# Reshaping a nanobody against a type-4 uracil-DNA glycosylase

The surface this nanobody covers lies near the N-terminus of a type-4 uracil-DNA glycosylase from Actinomycetes. Two helices and the loop between them present a largely hydrophobic patch of alanine, valine, proline and methionine, with charged residues around it.

Target sequence: MVAAPRPPRFDAMTDDAALEVARVAAAAPDWPMLAAVNRPCVACPELAATRQHVVVGDVPAGGRPRFALVGEAPGATEDDTGRPFVGRSGALLDQLLGEAGLSRAEAAVLNIVKCRPPGNRTPRTPEVARCSGWLRRQLELLDPPVVVALGLSSAKWFLGPRTVLAQVRARPHAVGGRAVWATYHPSAAIRFGPNGAPRAGLLADLRAVAGTLA

Starting nanobody: QVQLQESGGGLVQAGGSLRLSCTASGRTISDFVVGWFRQAPGKDREFVAAISESGDWTDNAGSVKGRFTISRDNAKNTVYLQMNSLKPEDTAVYYCAALGVSLRGGLVGLLYWGQGTQVTVSS

Computed backbone of the complex, before any changes:
């Protein structure tokens, strides 16, 4: 069994809410029960007060995913629907997956934070820490052989707080016996336009991932 | 300490219906997310259906979607699985499981299983 990445050992990990999430998540025997106990989560009071849904993630029908796509947090469309990566960023991600010979249908689609931050702000360190128990258990249960961390926040979750995306992308990293690739978030690809480095880099990294799955 | 007791299993012909009950004692079932699972001989246990502590959210395995309905009656401390249009492949021992989501009584993260009830569907 390949173990999930371990969180950093800092004072921030003494938060009672983070410990409660970890206990509930660890006890869930499968994905459906994990999703059921994740949905009423109120570990982050500001996020719970402003979100419409806890966006737990999507898994492929009937099996172990070939890979996992792990983003940062839900945006407005994701919050409205309860589904991950269904807005403009999600549409671009689907397009680029297709260009790389991959499909969302093969993947678990997840975020490091399951609740939309107000104004789509970056999740704060305590929010990431509190939510981490959900992702760790998701990865244990789904056991994807490959993870694609989309964007810097996700990359730091897997590879550590000093991660520099330009230094870690374009190659796999062994984390807990699992291959982790880090790349640009699709929102960066939108923001910098079709001729920008983030879009070209994201496509190139997805093609490299596809080459290892073939 | 929480004890779960399943009931309502038995022998039924294909196309028939059964309703399983999972009754909790020791604690109120309203503190738990509850799932139904099943295990046929020689196979791994598989998920069937789950319901949130308030009943406002449910989920079903794809193989039983449209045929099985999970529900709860917290006043009776019971969770139900209504099984319609039963097929021989539904034959299994059915278990309920309760996962604590309430801080009351220290239940957060505790998982309890019932003893199981046999369902046999003849062709």
């Amino acid at each position: 069994m390949v173990a999930a990445p371990r969180p950093p050992r800092f004072d921030a990990m003494t938060d009672d809410a983070a410990l409660e999430v970890a206990r509930v998540a660890a006890a869930a025997p499968d994905w459906p029960m994990l999703a059921a106990v994740n949905r009423p989560c109120v570990a982050c009071p500001e996020l719970a007060a402003t979100r419409q849904h806890v966006v737990v993630g999507d898994v492929p029908a009937g099996g172990r995913p070939r890979f996992a796509l792990v983003g940062e947090a839900p945006g407005a469309t994701e919050d409205d629907t309860g589904r991950p990566f269904v807005g403009r960023s999600g549409a671009l991600l689907d397009q680029l997956l297709g260009e790389a010979g991959l499909s969302r249908a093969e993947a678990a689609v997840l975020n490091i934070v399951k609740c939309r931050p107000p104004g789509n702000r970056t999740p704060r360190t305590p929010e990431v820490a509190r939510c981490s128990g959900w992702l760790r258990r998701q990865l244990e249960l789904l056991d994807p052989p490959v993870v694609v961390a989309l964007g810097l926040s996700s990359a730091k979750w897997f590879l550590g707080p000093r991660t520099v995306l330009a230094q870690v992308r374009a190659r796999p990293h062994a984390v807990g016996g699992r291959a982790v690739w880090a790349t640009y978030h699709p929102s960066a690809a939108i923001r910098f336009g079709p001729n920008g480095a983030p879009r070209a880099g994201l496509l190139a990294d997805l093609r490299a991932v596809a080459g290892t799955l073939a | 300490q929480v004890q779960l007791q399943e009931s309502g299993g038995g022998l039924v012909q294909a196309g028939g219906s059964l309703r399983l009950s999972c009754t909790a004692s020791g604690r109120t079932i309203s503190d738990f997310v509850v799932g139904w699972f099943r295990q046929a001989p020689g196979k791994d246990r598989e998920f069937v259906a789950a319901i949130s502590e308030s009943g406002d959210w449910t989920d079903n395995a794809g193989s039983v979607k449209g045929r099985f309905t999970i529900s709860r009656d917290n006043a009776k401390n019971t969770v139900y699985l209504q099984m319609n249009s039963l097929k021989p492949e539904d034959t299994a021992v059915y278990y309920c499981a309760a996962l604590g989501v309430s801080l009351r009584g220290g239940l957060v993260g505790l998982l309890y299983w019932g003893q199981g009830t046999q369902v046999t569907v003849s062709s």

All structures and binding effects described here are computed, not measured. Residues are numbered sequentially along each chain, without an antibody numbering scheme.

At the start, the nanobody's Val33 in CDR1 rests on target Met33, Ala36 and Val37, and its Trp57 in CDR2 lies against target Ala36 and Arg39. CDR3 spans both helices, while the framework covers the connecting loop. Each variant is built from the best design so far, called the working design, and compared with it.

## CDR contacts on the two helices

The first variant combines Trp57→Val, Leu99→Ile and Leu111→Gly, and predicted binding is much weaker. In the working design, Leu99 sits against target Ala27, Ala28 and Val37, and Leu111 grazes target Ala27 and Pro29. The variant has no reliable pose, so lost packing from the smaller or differently branched side chains is only a plausible explanation. The starting design stays.

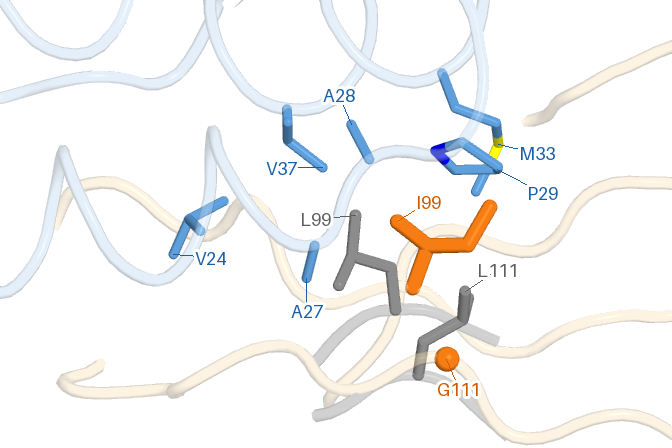
Leu99→Ile and Leu111→Gly are laid onto the earlier pose near target Ala27, Pro29 and Val37, with old side chains gray, new ones orange and target residues blue. Only one of the repeated predictions is pictured each time, with dashes for its possible hydrogen bonds; the text goes by what most predictions agree on, which may be fewer bonds.

With Val33→Thr, Leu103→Asn and Gly105→Ser, the modelled interaction gets stronger. Threonine, similar in shape to valine, keeps the contacts with target Met33, Ala36 and Val37. Leu103 simply leans on target Glu20, whereas asparagine adds a hydrogen bond, a sensible match for an acidic residue. Ser105 finds no lasting partner. The new bond may explain the gain, though no mutation is isolated. All three enter the working design.

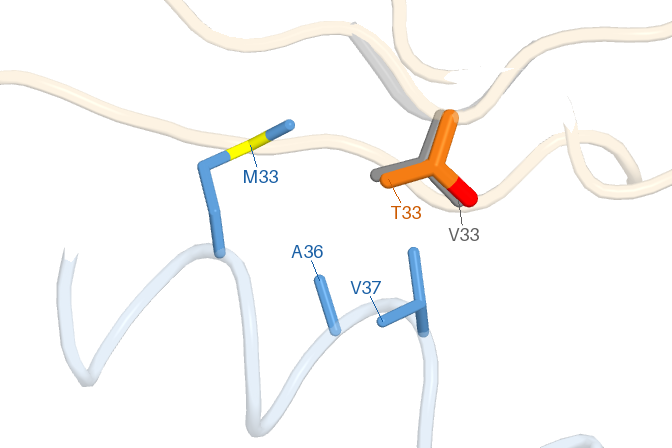
Val33→Thr is shown beside target Met33, Ala36 and Val37.

Trp57→Tyr comes alone, and computed binding goes up sharply. Tryptophan touches target Ala36 and Arg39; tyrosine keeps only Arg39, and the nanobody's Thr33 also loses Ala36. The contacts therefore do not explain the gain. Perhaps a smaller aromatic ring with a polar tip fits better beside the arginine. Tyr57 is carried forward.

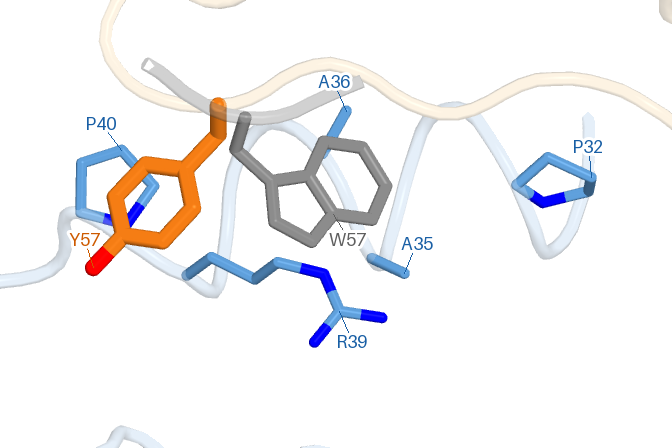
Trp57→Tyr is shown with target Ala36, Arg39 and Pro40.

Val101→Ser, Val108→Ala and Leu110→Glu together leave predicted binding about the same. Ser101 only brushes target Val37, where valine is properly packed, and the nanobody's Leu111 loses its hold on target Pro29. In return, Ala108 keeps target Glu20 and adds a backbone hydrogen bond to Arg23, while the nanobody's Thr33 regains target Ala36. Position 110 has no steady partner either way. Gains and losses seem to cancel, and the working design is unchanged.

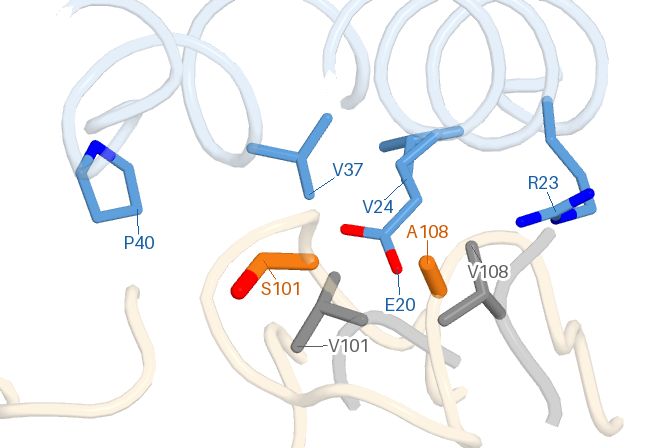
Val108→Ala and Val101→Ser appear with target Glu20, Arg23, Val24 and Val37.

The set Asn103→Gly, Val108→Gln and Gly109→Pro is predicted to destabilize the complex greatly. It removes the side chain that hydrogen-bonds to target Glu20 and lengthens another that rests there. It also puts a rigid proline where glycine skims target Arg23, Val24 and Ala27. Any of these could disturb CDR3, but no dependable structure emerges to show which. The variant is dropped.

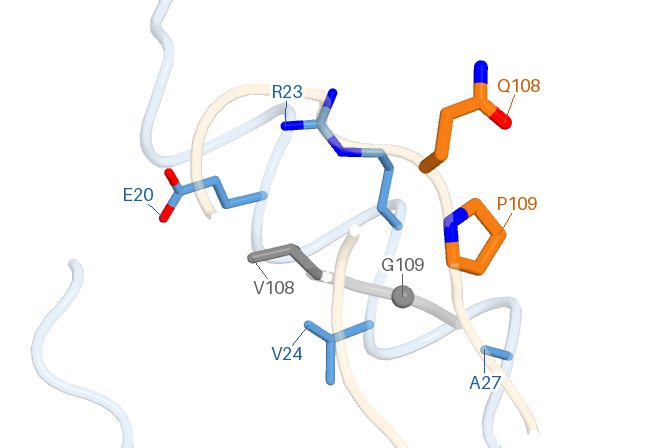
Gly109→Pro and Val108→Gln are overlaid on the earlier pose by target Glu20, Arg23, Val24 and Ala27.

For Ser52→Tyr, Gly100→Thr and Val108→Ala, computed binding goes down steeply. The nanobody's Ser52 and Gly100 lightly touch target Ala36 and Val24, respectively, and may lack room to grow. Since Ala108 is tolerated in an earlier combination, the two enlargements are the likelier causes, although the variant cannot be placed with confidence. None is kept.

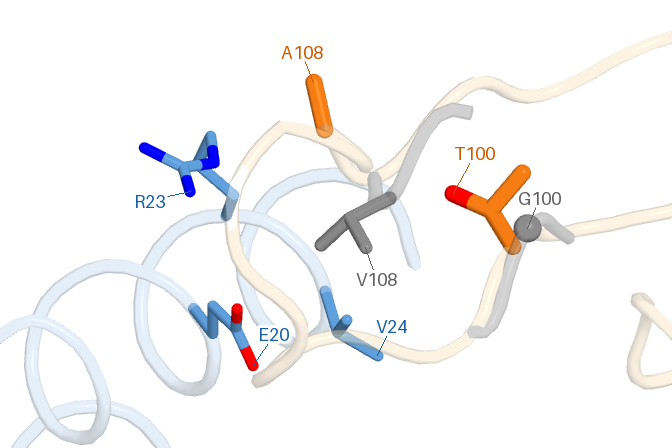
Val108→Ala and Gly100→Thr are set on the earlier pose near target Glu20, Arg23 and Val24.

## CDR2 and the edge at target Arg39

With Glu53→Pro, Tyr57→Arg and Gly109→Ser, the modelled interaction gets far weaker. The ring lying on target Arg39 becomes a positive side chain, which could repel it. Proline may also constrain CDR2 where Glu53 grazes target Pro40, and serine may crowd the helix carrying target Val24. With the pose uncertain these remain inferences, and the working design stands.

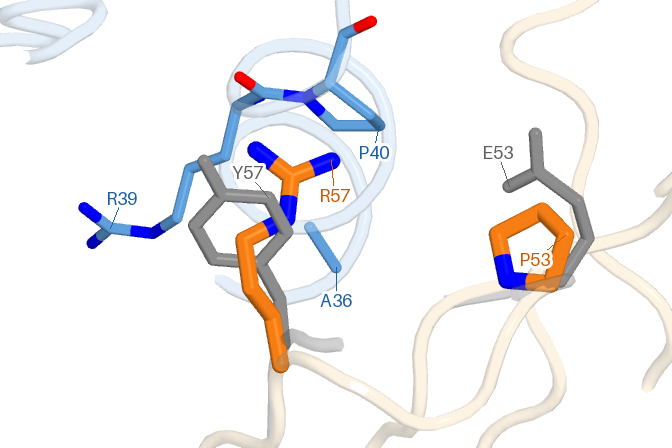
Tyr57→Arg and Glu53→Pro are superposed on the earlier pose beside target Ala36, Arg39 and Pro40.

Next come Thr33→Val, Tyr57→Arg and Ser105→Arg, and predicted binding is much weaker. Here there is a pose to inspect. Val33 keeps the contact with target Val37, Arg105 has no consistent partner, and the nanobody's Leu99 gains target Met33. Arg57, however, only skims target Arg39 and Gln52. Losing the tyrosine's packing is the most visible explanation, and the variant is set aside.

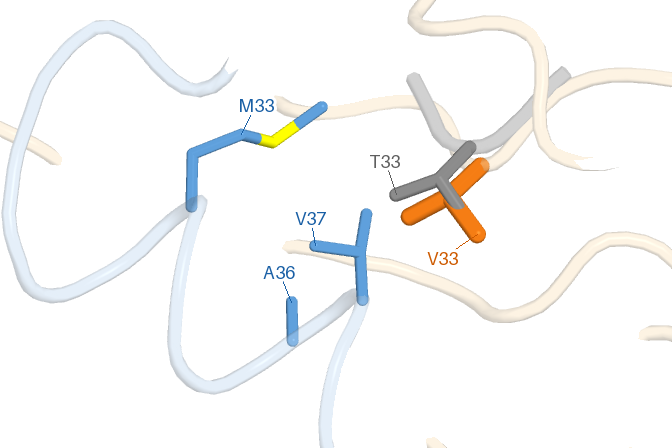
Thr33→Val is drawn against target Met33, Ala36 and Val37.

## CDR2 and CDR3 across the patch

Ser54→Gly, Val101→Ser and Val108→Ala are predicted to stabilize the complex. Ala108 packs against target Arg23 as well as Glu20, while Ser101 gives up target Val37 and just touches Val24. Elsewhere, the nanobody's Thr33, Glu53 and Leu99 gain target Ala36, Pro40 and Val24, respectively.

Position 54 makes no steady contact before or after. The same two CDR3 mutations are neutral alongside Leu110→Glu, so Gly54 may help CDR2 settle, or Glu110 may mask a benefit. All three mutations join the working design. In its model, Asn103 hydrogen-bonds to the backbone of target Pro40 and Val42, and Tyr57 touches both target Ala36 and Arg39.

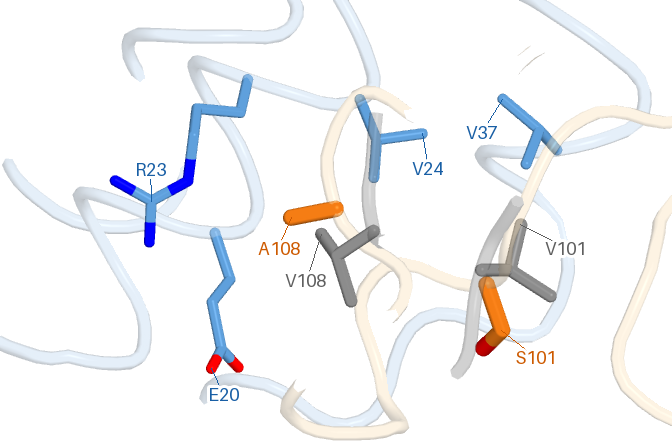
Val108→Ala and Val101→Ser are shown near target Glu20, Arg23, Val24 and Val37.

After Ala50→His, Ser105→Asn and Gly109→Lys, computed binding goes down by a wide margin. The old residues make only glancing contacts: Ala50 with target Met33 and Ala36, Ser105 with target Glu20, and Gly109 with target Arg23, Val24 and Ala27. A light contact need not mean spare room, so histidine or lysine may clash. No trustworthy pose confirms this, and the mutations are discarded.

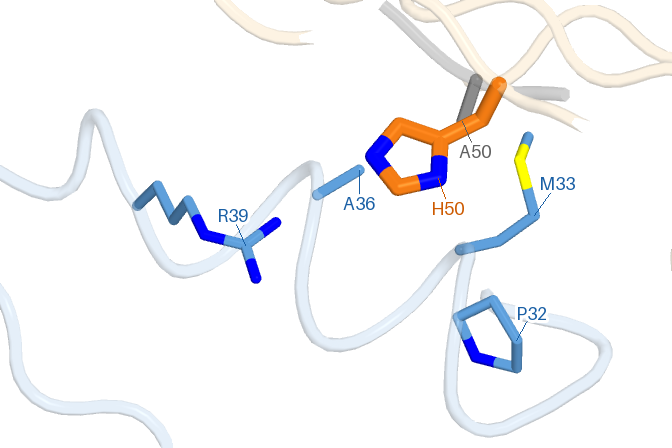
Ala50→His appears with target Pro32, Met33, Ala36 and Arg39.

A variant with Ser52→Val, Gly100→Asp and Leu111→Arg makes the modelled interaction much weaker. Gly100 lies near target Val24 and Val37, and Leu111 near target Ala27 and Pro29. Charges there would probably shed water without finding a compensating partner. Valine also adds bulk where Ser52 approaches target Ala36 and Pro40. The variant's placement is unresolved, and it is not kept.

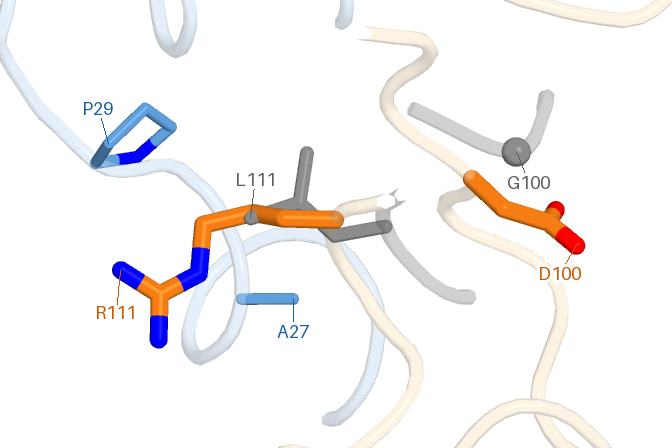
Leu111→Arg and Gly100→Asp are laid over the earlier pose with target Ala27 and Pro29.

Predicted binding with Glu53→Val, Tyr57→Glu and Leu99→Phe is far weaker. Leu99 nestles among target Val24, Ala27, Ala28 and Val37, where a phenyl ring may not fit, and the side chain resting on target Pro40 changes too. Glu57 could in principle pair with target Arg39, but any such attraction does not rescue this combination. Lacking a credible pose, the cause stays open, and the working design remains.

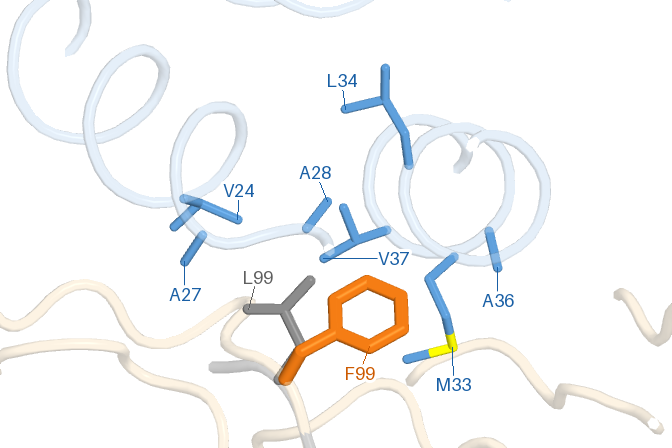
Leu99→Phe is overlaid on the earlier pose among target Val24, Ala27, Ala28 and Val37.

## The target's Pro40 loop and its neighbors

Thr33→Val, Tyr57→Arg and Asn103→Leu are predicted to destabilize the complex severely. Arg57 packs against target Arg39, bringing like charges together. Leu103 touches target Pro40 but cannot make asparagine's hydrogen bonds to the loop backbone, and it loses target Cys41 and Val42. Other contacts shift both ways, with Val33 adding target Met33 and the nanobody's Glu53 leaving target Pro40. Repulsion and lost hydrogen bonds probably outweigh the added packing, so the variant is left behind.

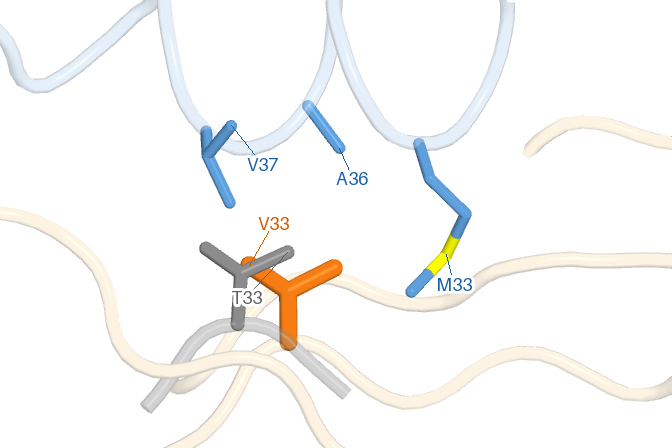
Thr33→Val is shown facing target Met33, Ala36 and Val37.

With Ser102→Ile alone, computed binding is essentially unchanged. Serine contacts target Val21, Val24 and Trp134. Isoleucine loses Trp134 but extends to target Glu20, Cys41, Val42 and Ala43. Meanwhile the nanobody's Leu99 loses target Val24, and its Asn103 loses both the hydrogen bond to target Pro40 and the contact with Cys41. The larger side chain seems to gain at its neighbors' expense, and Ser102 stays.

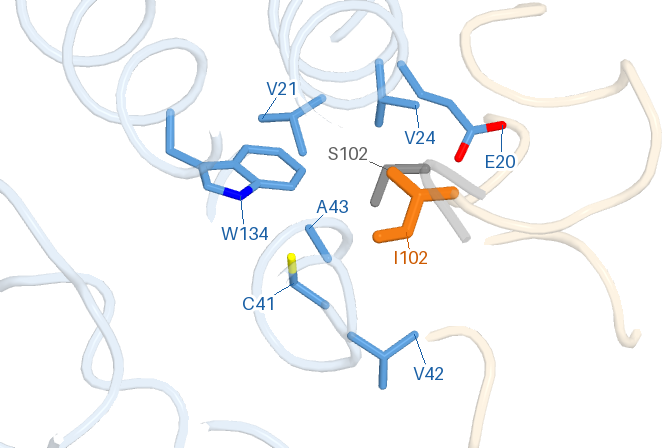
Ser102→Ile is drawn with target Val21, Val24, Cys41, Val42 and Trp134.

## Around target Val24 and Ala27

The modelled interaction for Tyr57→Arg, Leu99→Ala and Gly109→Ser gets much weaker. Alanine is probably too short to bridge target Val24 and Val37 as leucine does. Arginine again replaces the ring beside target Arg39, and serine adds a side chain close to target Ala27. No well-defined pose separates these effects, and nothing is carried forward.

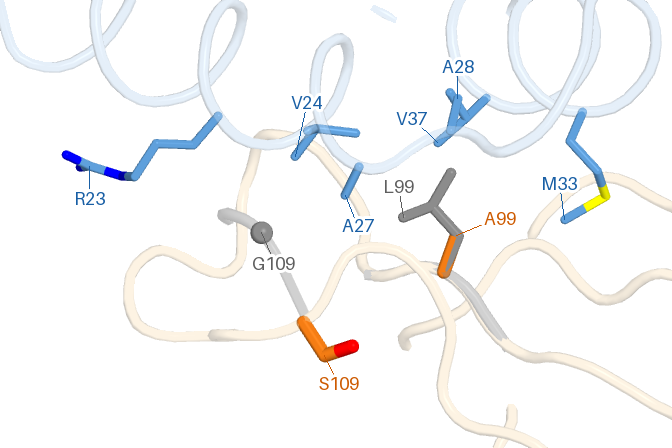
Leu99→Ala and Gly109→Ser are placed on the earlier pose near target Arg23, Val24, Ala27 and Val37.

Combining Thr33→Ala, Tyr57→Lys and Ser105→Tyr sends computed binding far down. Alanine shortens the side chain that covers target Ala36 and Val37, lysine brings positive charge toward target Arg39, and tyrosine adds bulk near target Glu20. The lysine result agrees with the arginine variants, but the binding geometry is too uncertain to assign blame. The working design is retained.

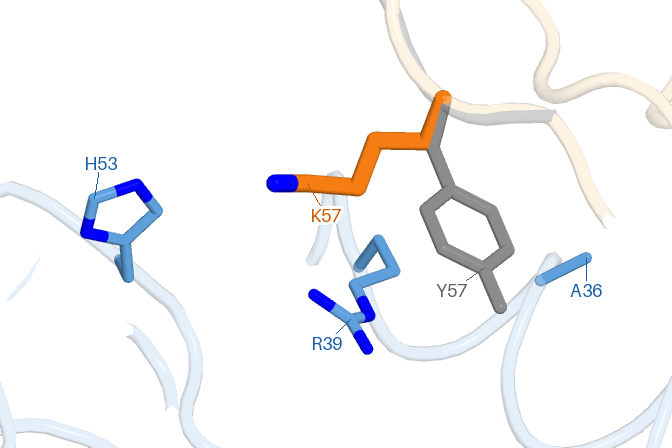
Tyr57→Lys is superposed on the earlier pose with target Ala36, Arg39 and His53.

With Leu99→Phe, Gly100→Met and Ser102→Ile, predicted binding is much weaker. All three positions lie by target Val24, and all three grow. Ile102 is neutral alone, which points to Phe99, Met100 or their combined bulk with it. Even a hydrophobic surface can presumably be overfilled, though no reliable structure shows that here. The variant is dropped.

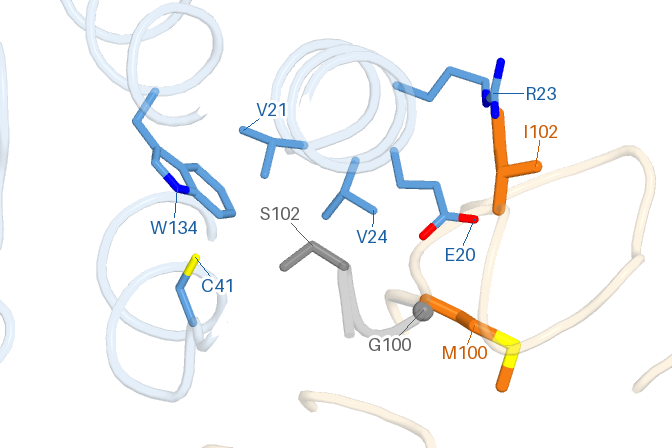
Ser102→Ile and Gly100→Met are laid onto the earlier pose by target Val21, Val24, Cys41 and Trp134.

Ser52→Arg, Ser102→Asn and Gly109→Asp are predicted to destabilize the complex greatly. Charged side chains replace small residues that skim target Ala36 and Pro40 on one side and target Arg23, Val24 and Ala27 on the other. Asparagine also puts a larger polar group beside target Val21 and Trp134. Crowding and buried polarity are plausible causes, but the pose is undetermined, and these mutations are not adopted.

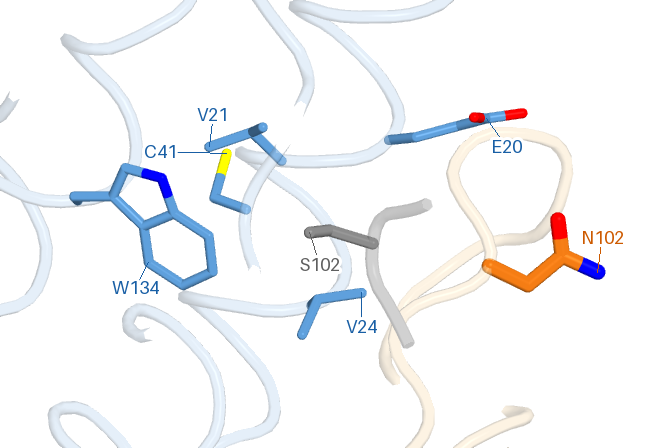
Ser102→Asn is set on the earlier pose among target Glu20, Val21, Val24 and Trp134.

## The interface as a whole

The best design overall carries Val33→Thr, Ser54→Gly, Trp57→Tyr, Val101→Ser, Leu103→Asn, Gly105→Ser and Val108→Ala. Its predicted binding is far stronger than that of the starting nanobody, and its interface is modelled with confidence.

Final nanobody: QVQLQESGGGLVQAGGSLRLSCTASGRTISDFTVGWFRQAPGKDREFVAAISEGGDYTDNAGSVKGRFTISRDNAKNTVYLQMNSLKPEDTAVYYCAALGSSNRSGLAGLLYWGQGTQVTVSS

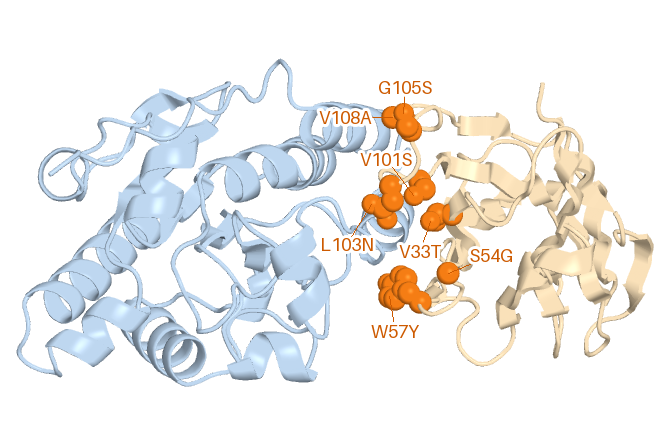
The final complex shows the target in pale blue and the nanobody in pale orange, with side chains that differ from the start as orange spheres.

The predictions favor a binder that covers the hydrophobic patch with side chains of moderate size: Leu99 against target Val24, Ala27, Ala28 and Val37, and Thr33 against target Ala36 and Val37. Framework Phe37 and Phe47, never varied, cover target Asp30, Pro32 and Met33. At the edge, they favor tyrosine at position 57 beside target Arg39, the only gain traced to a single mutation. In CDR3, the favored combination has Asn103 hydrogen-bonding to the backbone of target Pro40 and Val42, a small Ala108 against target Glu20 and Arg23, and Ser102 by target Val21, Val24 and Trp134, where isoleucine offers no net benefit.

The predictions disfavor variants that put a charge at nanobody position 57, replace Leu99, or enlarge Ala50, Ser52, Gly100 or Gly109. These warnings come from combined mutations, so each is less certain than the overall pattern. For this surface, the models favor close packing, hydrogen bonds at the rim, and small residues wherever the loops skim the helices.